The target is a CZB domain-containing protein from Gallionella sp., or possibly one domain of it, and the binder is a 65-residue minibinder.

Target sequence: MKRLLGGLGVNKKTIFPVDVLRKSQMREQLNLVGAAEQHVLWKNRMGHHVQGHLNEALDSGLVGQDGICQLGAWIKGSELHALSHTQAYRELDFAHDLFHEFGAGIIEKLNQGDHAGAHQLYKNQYSLAMQHIVGALTKINRLLQEP

Starting binder: MTLEERLASLSPDDPDYPKVVMKLFDKLNGITDPEEANRGFDDYDEYQGKSKAEIVEILRKKLGI

Predicted starting complex, target first:
């Protein structure tokens, strides 16, 4: 029969888990809804280009930079580091990279006059990457809510 | 100060950071009506035709926040 350190007279404050404190800080500092929203707004804007509603010249450079958006900065930085060992983090990192890569690919296809290819990439790979970002953020939020 | 310079001066945690990123995206891609661009276009995506506030609410429910 095993007992935790509490049965040895240890002060509860002295055994307070570091992971619990770190998760509380992450919940306060990370706007996961806002990060997801930013990517939805990118996708919606891309949809207008794909449907020909915006006929301006397109710049793939910003869209392809996964580190420039707020979520990308959190993935590349220390803000999500405490979760970097988790499957949810790896899913987020991978789906996020693909989202920006496919976004740049859509723009390149539009600039080349490949409207059918752009539409197919948008509808399939780009939309799927967006779904995976939201799914990964949902899993990350669950991890942050666990004791 | 350019949008690029503004962005470089911001911490990613600054509430203005995502706003500046979206302004830069819109500038570089010739989007003059961001409100209309937020609504997306007519397909089967649940975010199509939604206001910014509606999108946020959908995402709060999905994430459990």
């Amino acid at each position: 029969m095993k007992r935790l350190l509490g049965g040895l007279g240890v002060n509860k404050k002295t055994i307070f888990p570091v992971d619990v404190l770190r998760k509380s800080q992450m919940r306060e500092q990370l706007n996961l809804v806002g990060a997801a929203e930013q990517h939805v707004l990118w996708k919606n804007r891309m949809g207008h280009h794909v449907q020909g509603h915006l006929n301006e010249a397109l710049d793939s450079g910003l869209v392809g930079q996964d580190g420039i958006c707020q979520l990308g900065a959190w993935i590349k930085g220390s803000e999500l580091h405490a979760l970097s060992h988790t499957q949810a983090y790896r899913e987020l990192d991978f789906a996020h990279d693909l989202f920006h890569e496919f976004g740049a690919g859509i723009i390149e296809k539009l600039n080349q006059g490949d409207h059918a290819g752009a539409h197919q990439l948008y509808k399939n790979q780009y939309s799927l990457a967006m779904q995976h970002i939201v799914g990964a953020l949902t899993k990350i939020n669950r991890l942050l809510q666990e004791p | 100060m350019t949008l690029e310079e503004r962005l470089a001066s911001l911490s990613p945690d600054d509430p203005d950071y995502p706003k500046v990123v979206m302004k830069l995206f819109d500038k570089l891609n010739g989007i003059t009506d961001p409100e209309e661009a937020n609504r997306g276009f007519d397909d089967y995506d649940e975010y199509q035709g939604k206001s910014k506030a509606e999108i946020v609410e959908i995402l709060r429910k999905k994430l459990g926040i």

The site is mostly helical. It runs along the target from L32 to H49, and takes in the region around V63 and I68 and a later stretch from Y122 to N141. Every structure and outcome here is a computed prediction, with nothing measured in an assay. Edits always refer to binder residues, and each candidate is built on and compared with the best design so far.

## Positions 17, 18 and 39

Is the Y17→L + P18→S + R39→K candidate predicted to outperform the starting design at binding? No, they perform alike, and the start is kept. Leucine rests against target I68 as tyrosine does. S18 grazes target Q38, where proline has no steady contact, and K39 makes a backbone hydrogen bond with target H48, which arginine only brushes. These modest shifts bring no net benefit.

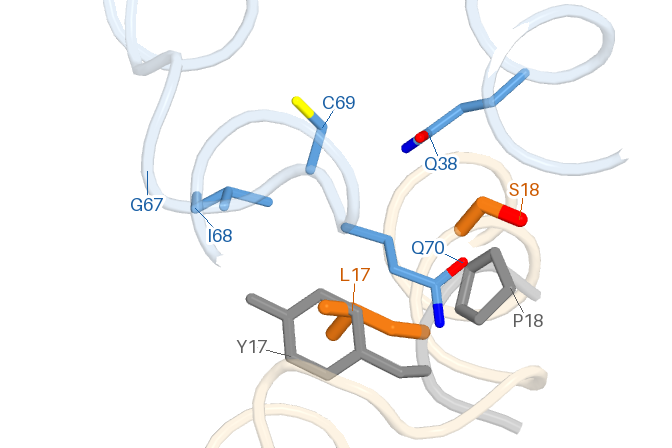
Y17→L and P18→S near target Q38, I68 and Q70, with old side chains gray, new ones orange and target residues blue. Here and below, any dashes link polar atoms that lie close in one sampled model; the text goes by what most predictions agree on, which may be fewer bonds.

## Positions 28, 47 and 63

Is L28→E + Y47→L + L63→Y a predicted gain, loss or wash? A loss, and the candidate has no reliable placement on the target. Before the edits, L28 has no steady partner, loop residue Y47 leans on target V40, and L63 nestles among target L32, V33 and L137. Tyrosine may be too bulky for that hydrophobic patch, but no one edit can be singled out.

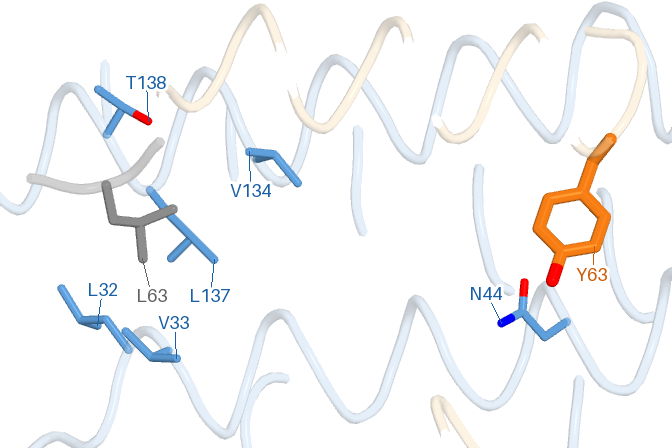
L63→Y near target L32, V33 and L137, with the candidate superimposed on the earlier design's pose.

## Position 25

Does F25→V make this a better binder in the model? No, a worse one, with no dependable pose. From the second helix, F25 lays its ring against target W42, R45 and V63. Valine is probably too short to span this group of aromatic, charged and aliphatic side chains.

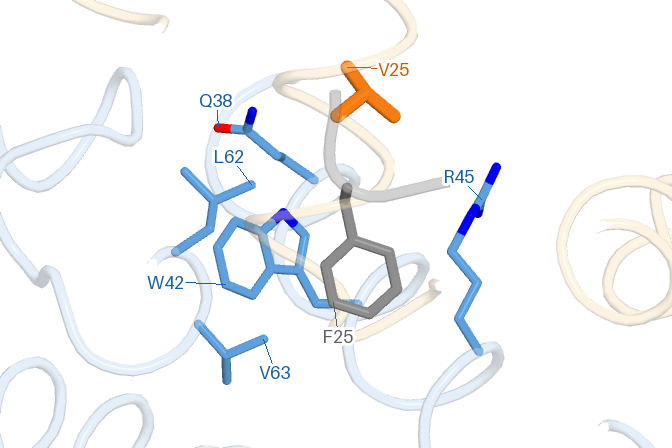
F25→V near target W42, R45 and V63, with the candidate superimposed on the earlier design's pose.

## Position 43

Is the D43→Q candidate expected to outperform the best design so far? No, it underperforms, and its placement becomes uncertain. Loop residue D43 has no lasting contact with the target, so the contacts do not explain the loss.

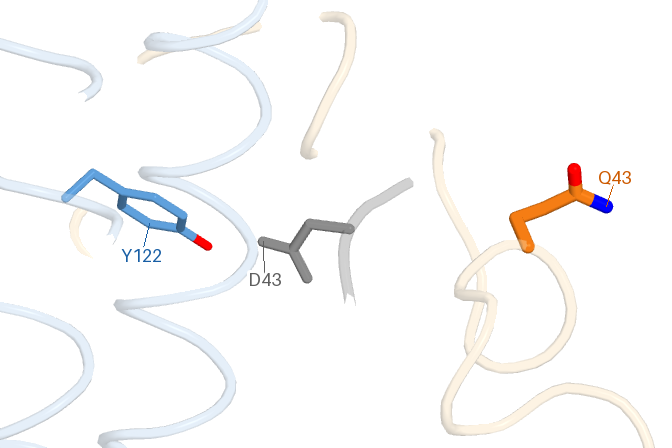
D43→Q near target Y122, with the candidate superimposed on the earlier design's pose.

## Position 62

Quick sanity check on K62→I: gain, loss or wash in predicted binding? A large gain, and the edit is carried forward. In the fourth helix, K62 lies against target V134 and has a backbone hydrogen bond with T138. Isoleucine keeps only the V134 contact, and a nonpolar side chain plausibly suits that valine better than a charged one. Elsewhere, binder F41 picks up target H48 and binder K52 picks up target L41, while binder L63 loses target L137, so some of the benefit may come from a shift in seating.

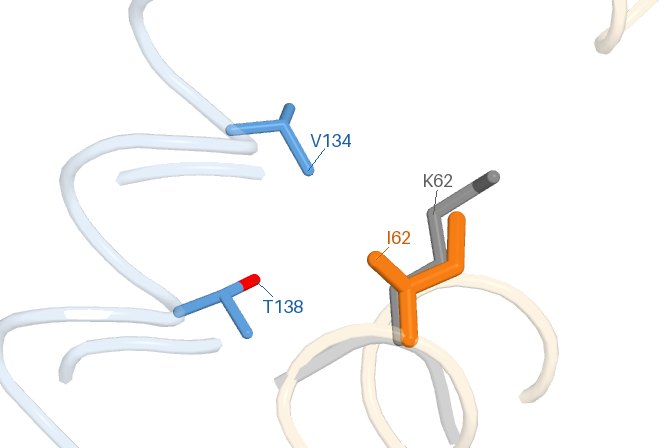
K62→I beside target V134 and T138.

## Position 65

Does I65→Q improve predicted binding? No, it makes it far worse. The binder's last residue still touches target V33 and N141, and the new amide adds a hydrogen bond to N141. However, binder Y17 loses target C69, binder L28 loses target D59, and binder I62 loses target V134. In this background, those losses seem to outweigh the added bond.

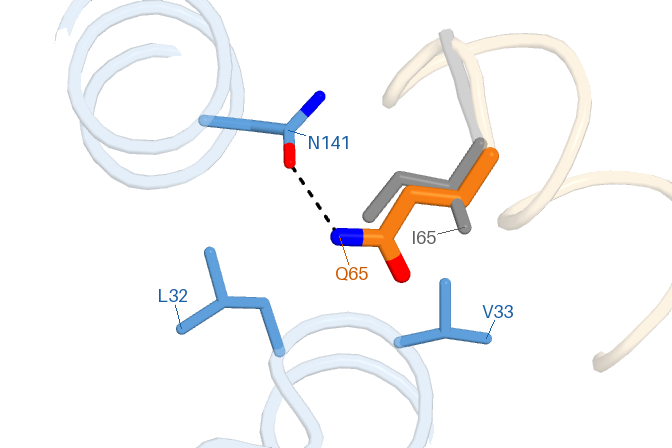
I65→Q beside target L32, V33 and N141.

## Position 28

Does the L28→R candidate outperform the best design so far in the model? Yes, it does, and R28 joins I62 in the design. L28, in the second helix, now lies against target D59 and L62. Arginine keeps both contacts and adds a salt bridge with D59. Its long stem can stand in for leucine while its positive tip pairs with the acid, a likely source of the gain.

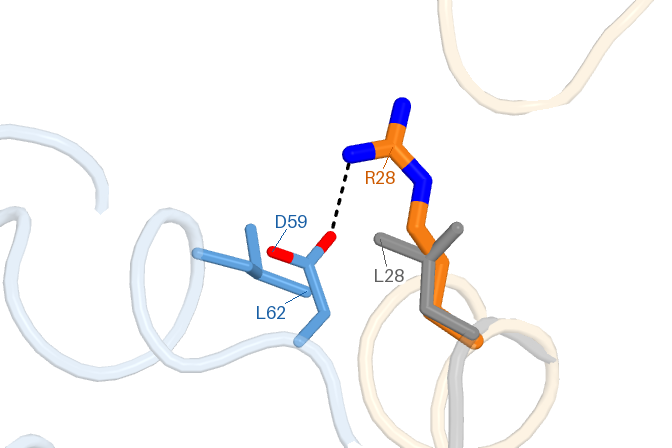
L28→R beside target D59 and L62.

## Position 13

Gain, loss or wash for D13→N, as predicted? A wash, so D13 stays. This loop aspartate hydrogen-bonds to target W74 but sits near the like charge of target E79. Asparagine removes that repulsion and hydrogen-bonds to both, and binder V21 gains a contact with target C69. The chemistry looks tidier, yet the outcome does not follow.

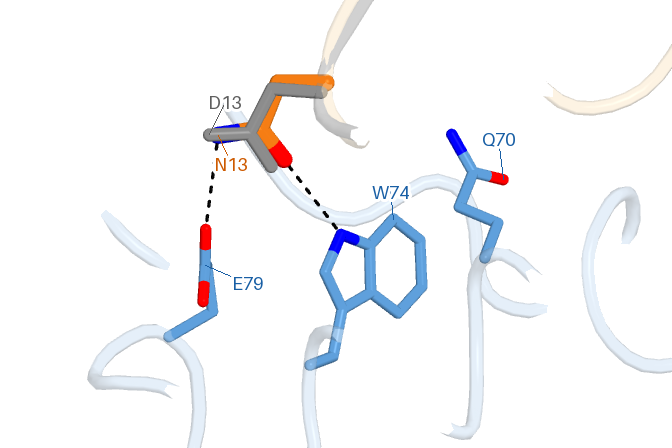
D13→N beside target Q70, W74 and E79.

## Positions 18, 26 and 59

Is P18→Q + D26→F + L59→M expected to make a better binder? No, a far worse one, without a trustworthy pose. In the best design so far, P18 touches target Q70 and has a backbone hydrogen bond with Q38, D26 forms a salt bridge with target R45, and L59 fits among target A36, E37, V40 and V134. Phenylalanine cannot keep the salt bridge, but any of the edits could contribute.

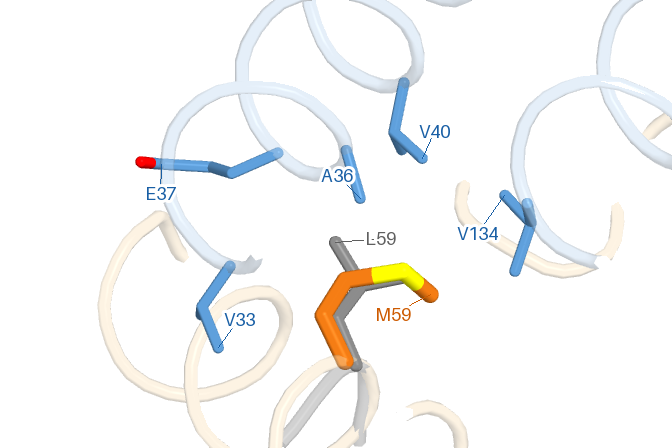
L59→M among target A36, E37, V40 and V134.

## Position 63

Is the L63→S candidate predicted to outperform the best design so far? No, it falls far behind and finds no reliable pose. L63 covers target L32 and V33 and makes a backbone hydrogen bond with N141. Serine has the same backbone, so the likely problem is a small polar side chain leaving that hydrophobic surface uncovered.

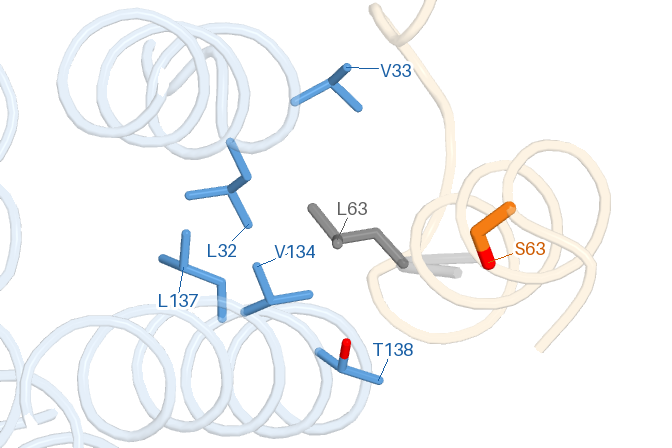
L63→S near target L32, V33 and L137, with the candidate superimposed on the earlier design's pose.

## Positions 14, 18 and 59

Is D14→N + P18→K + L59→G a computed gain, loss or wash? A large loss, with the binder's placement in doubt. D14 only skims target Q70, whereas P18 engages target Q38 and Q70, and L59 sits against target A36, E37, V40 and V134. Glycine removes that leucine side chain and tends to destabilize helices. It is a plausible cause, though not an isolated one.

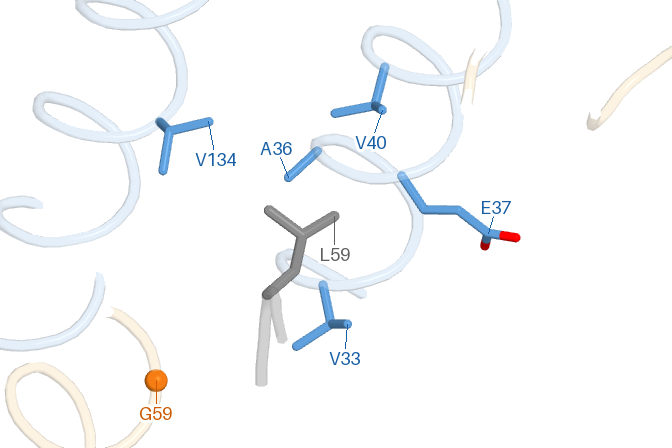
L59→G near target A36, E37, V40 and V134, with the candidate superimposed on the earlier design's pose.

## Position 65 again

Does I65→L make this a better binder in the model? No, a worse one. Leucine meets target V33 and N141 just as isoleucine does, while binder Y17 loses target I68. The local contacts offer no explanation, although the different branching may nudge the whole binder.

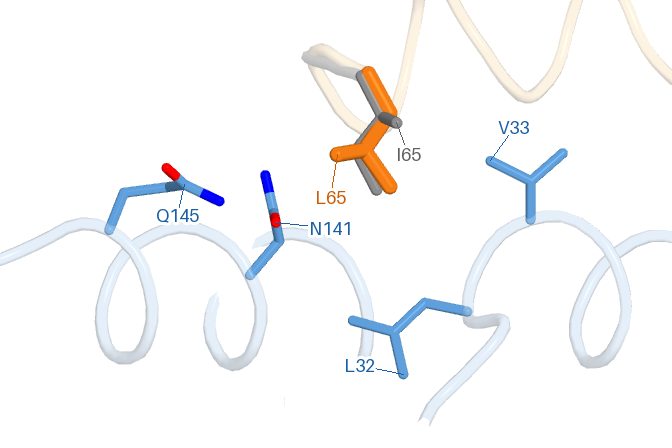
I65→L beside target V33 and N141.

## Position 18

Is the P18→M candidate expected to outperform the best design so far? No, it underperforms by a wide margin. Methionine touches target Q38 but lacks proline's backbone hydrogen bond there and its contact with Q70. Binder Y17 also loses target C69. A long, flexible side chain may fit this spot poorly. The much smaller serine is tolerated in the first candidate, though with other edits and before P18 has steady contacts.

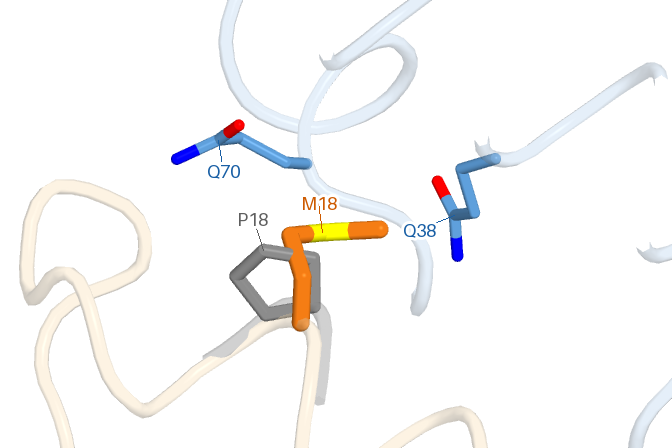
P18→M beside target Q38 and Q70.

## Position 44

Quick check on Y44→W: predicted gain, loss or wash? A loss. Loop residue Y44 rests on target K123, and tryptophan extends this to V50, Q51, H119 and Y122. Touching more of the target does not help here, and the contacts do not reveal why.

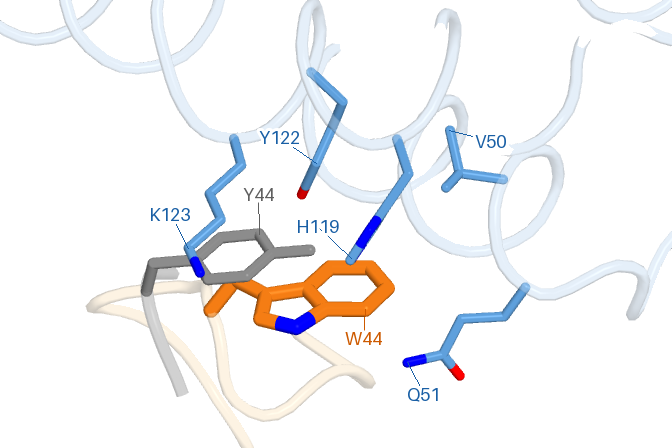
Y44→W among target V50, Q51, H119, Y122 and K123.

## Positions 34, 39 and 41

Does P34→D + R39→S + F41→T improve binding in the model? No, it is far worse, and no dependable pose emerges. Beforehand, P34 in the third helix just brushes target R45. In the following loop, R39 has a backbone hydrogen bond with target H48, and F41 lies against target H48, Q51 and H53. The edits may unsettle this stretch, but their effects cannot be separated.

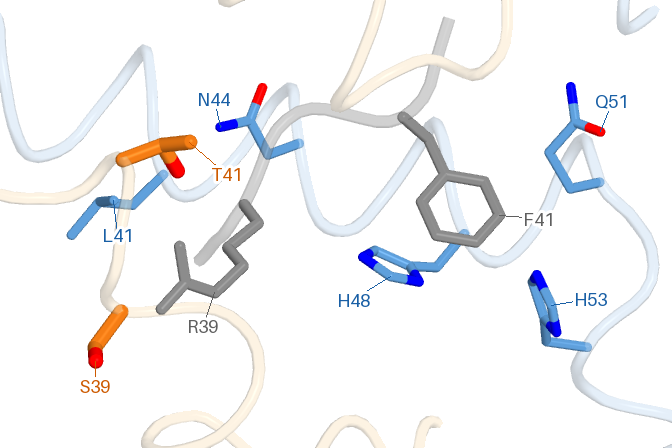
F41→T and R39→S near target N44, H48, Q51 and H53, with the candidate superimposed on the earlier design's pose.

## Position 26

Is the D26→Y candidate predicted to outperform the best design so far? No, they perform alike, and D26 stays. The salt bridge with target R45 disappears, and the binder adopts a different pose, with tyrosine against target H132. The tie therefore does not show that the salt bridge is dispensable in the original pose.

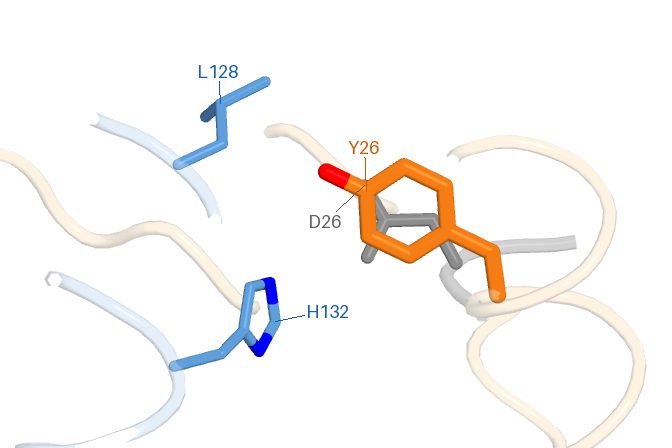
D26→Y near target L128 and H132, with the earlier binder superimposed on the new pose.

## Positions 38, 41 and 65

Is N38→D + F41→V + I65→Q a gain, loss or wash in predicted binding? A large gain, and all three edits are carried forward. In the third helix, D38 keeps asparagine's contacts with target L41 and N44 and turns the hydrogen bond with R45 into a salt bridge. V41 retains target H48 and Q51, trades H53 for G47, and adds a backbone hydrogen bond with Q51, perhaps because a smaller side chain lets the loop approach. Q65 still touches target V33 and adds a hydrogen bond to N141.

Binder Y47 also reaches target M130, and binder L63 regains target L137. No single edit can take the credit, and since I65→Q alone is a large predicted loss, it either depends on its companions or is outweighed by them.

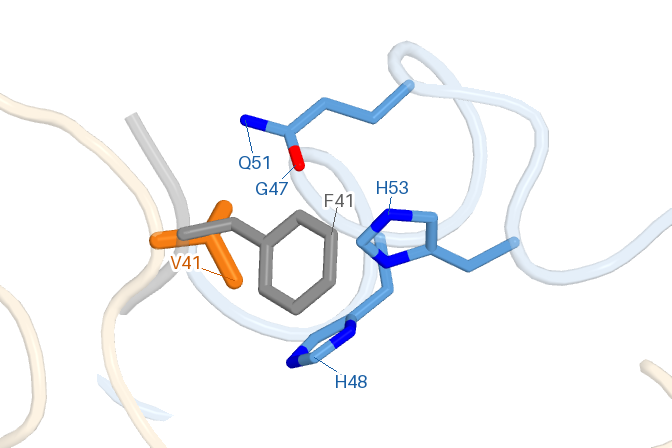
F41→V beside target G47, H48, Q51 and H53.

## Position 40

Is G40→A expected to make this a better binder? No, a far worse one, so G40 stays. Both residues merely graze target N44, but with alanine, binder D42 loses its salt bridge with target K43, binder Y47 loses target M130, and binder L63 loses target L137. Glycine permits backbone angles that alanine disfavors, and this loop may need them.

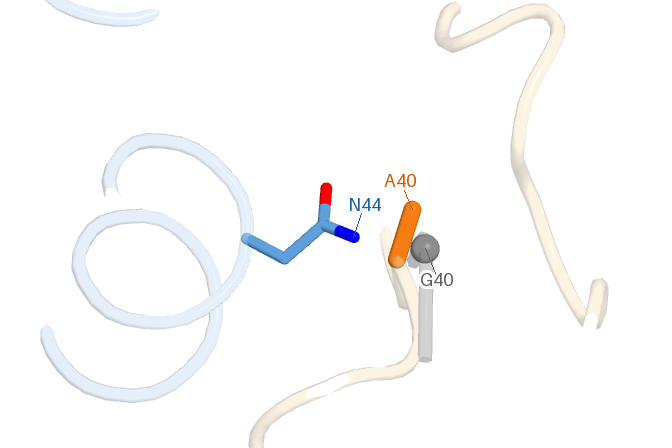
G40→A beside target N44.

## What this target wants

The best design overall carries L28→R + N38→D + F41→V + K62→I + I65→Q. It is predicted to bind far better than the start, with a confidently modelled interface.

Final binder: MTLEERLASLSPDDPDYPKVVMKLFDKRNGITDPEEADRGVDDYDEYQGKSKAEIVEILRKILGQ

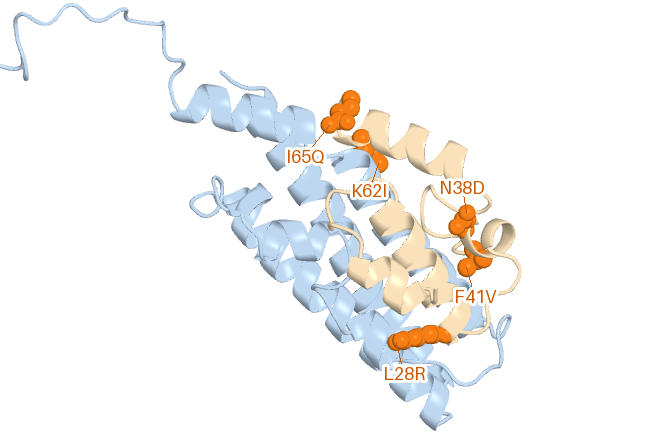
The whole final complex, with the target pale blue, the binder pale orange and side chains that differ from the start as orange spheres.

The predictions favor a hydrophobic core of contacts. Binder F25 supplies a large ring against target W42, R45 and V63, while binder L59 and L63 cover the surface formed by target L32, V33, A36, V40, V134 and L137. Isoleucine is preferred to lysine at binder position 62, although it has no steady target contact in the final model.

Around this core, the predictions favor complementary charges. The clearest case is binder R28 against target D59. The final design also sets D26 and D38 against target R45, and D42 and D45 against target K43, though their separate contributions are not established. Its loop keeps G40 and D43, and V41 and terminal Q65 are supported only together with D38.

The edits to avoid, on these predictions, are those that shrink F25 or L63, put a long side chain at P18, enlarge G40 or Y44, or replace D43 with glutamine. An extra contact or hydrogen bond is worth judging by what happens across the rest of the interface.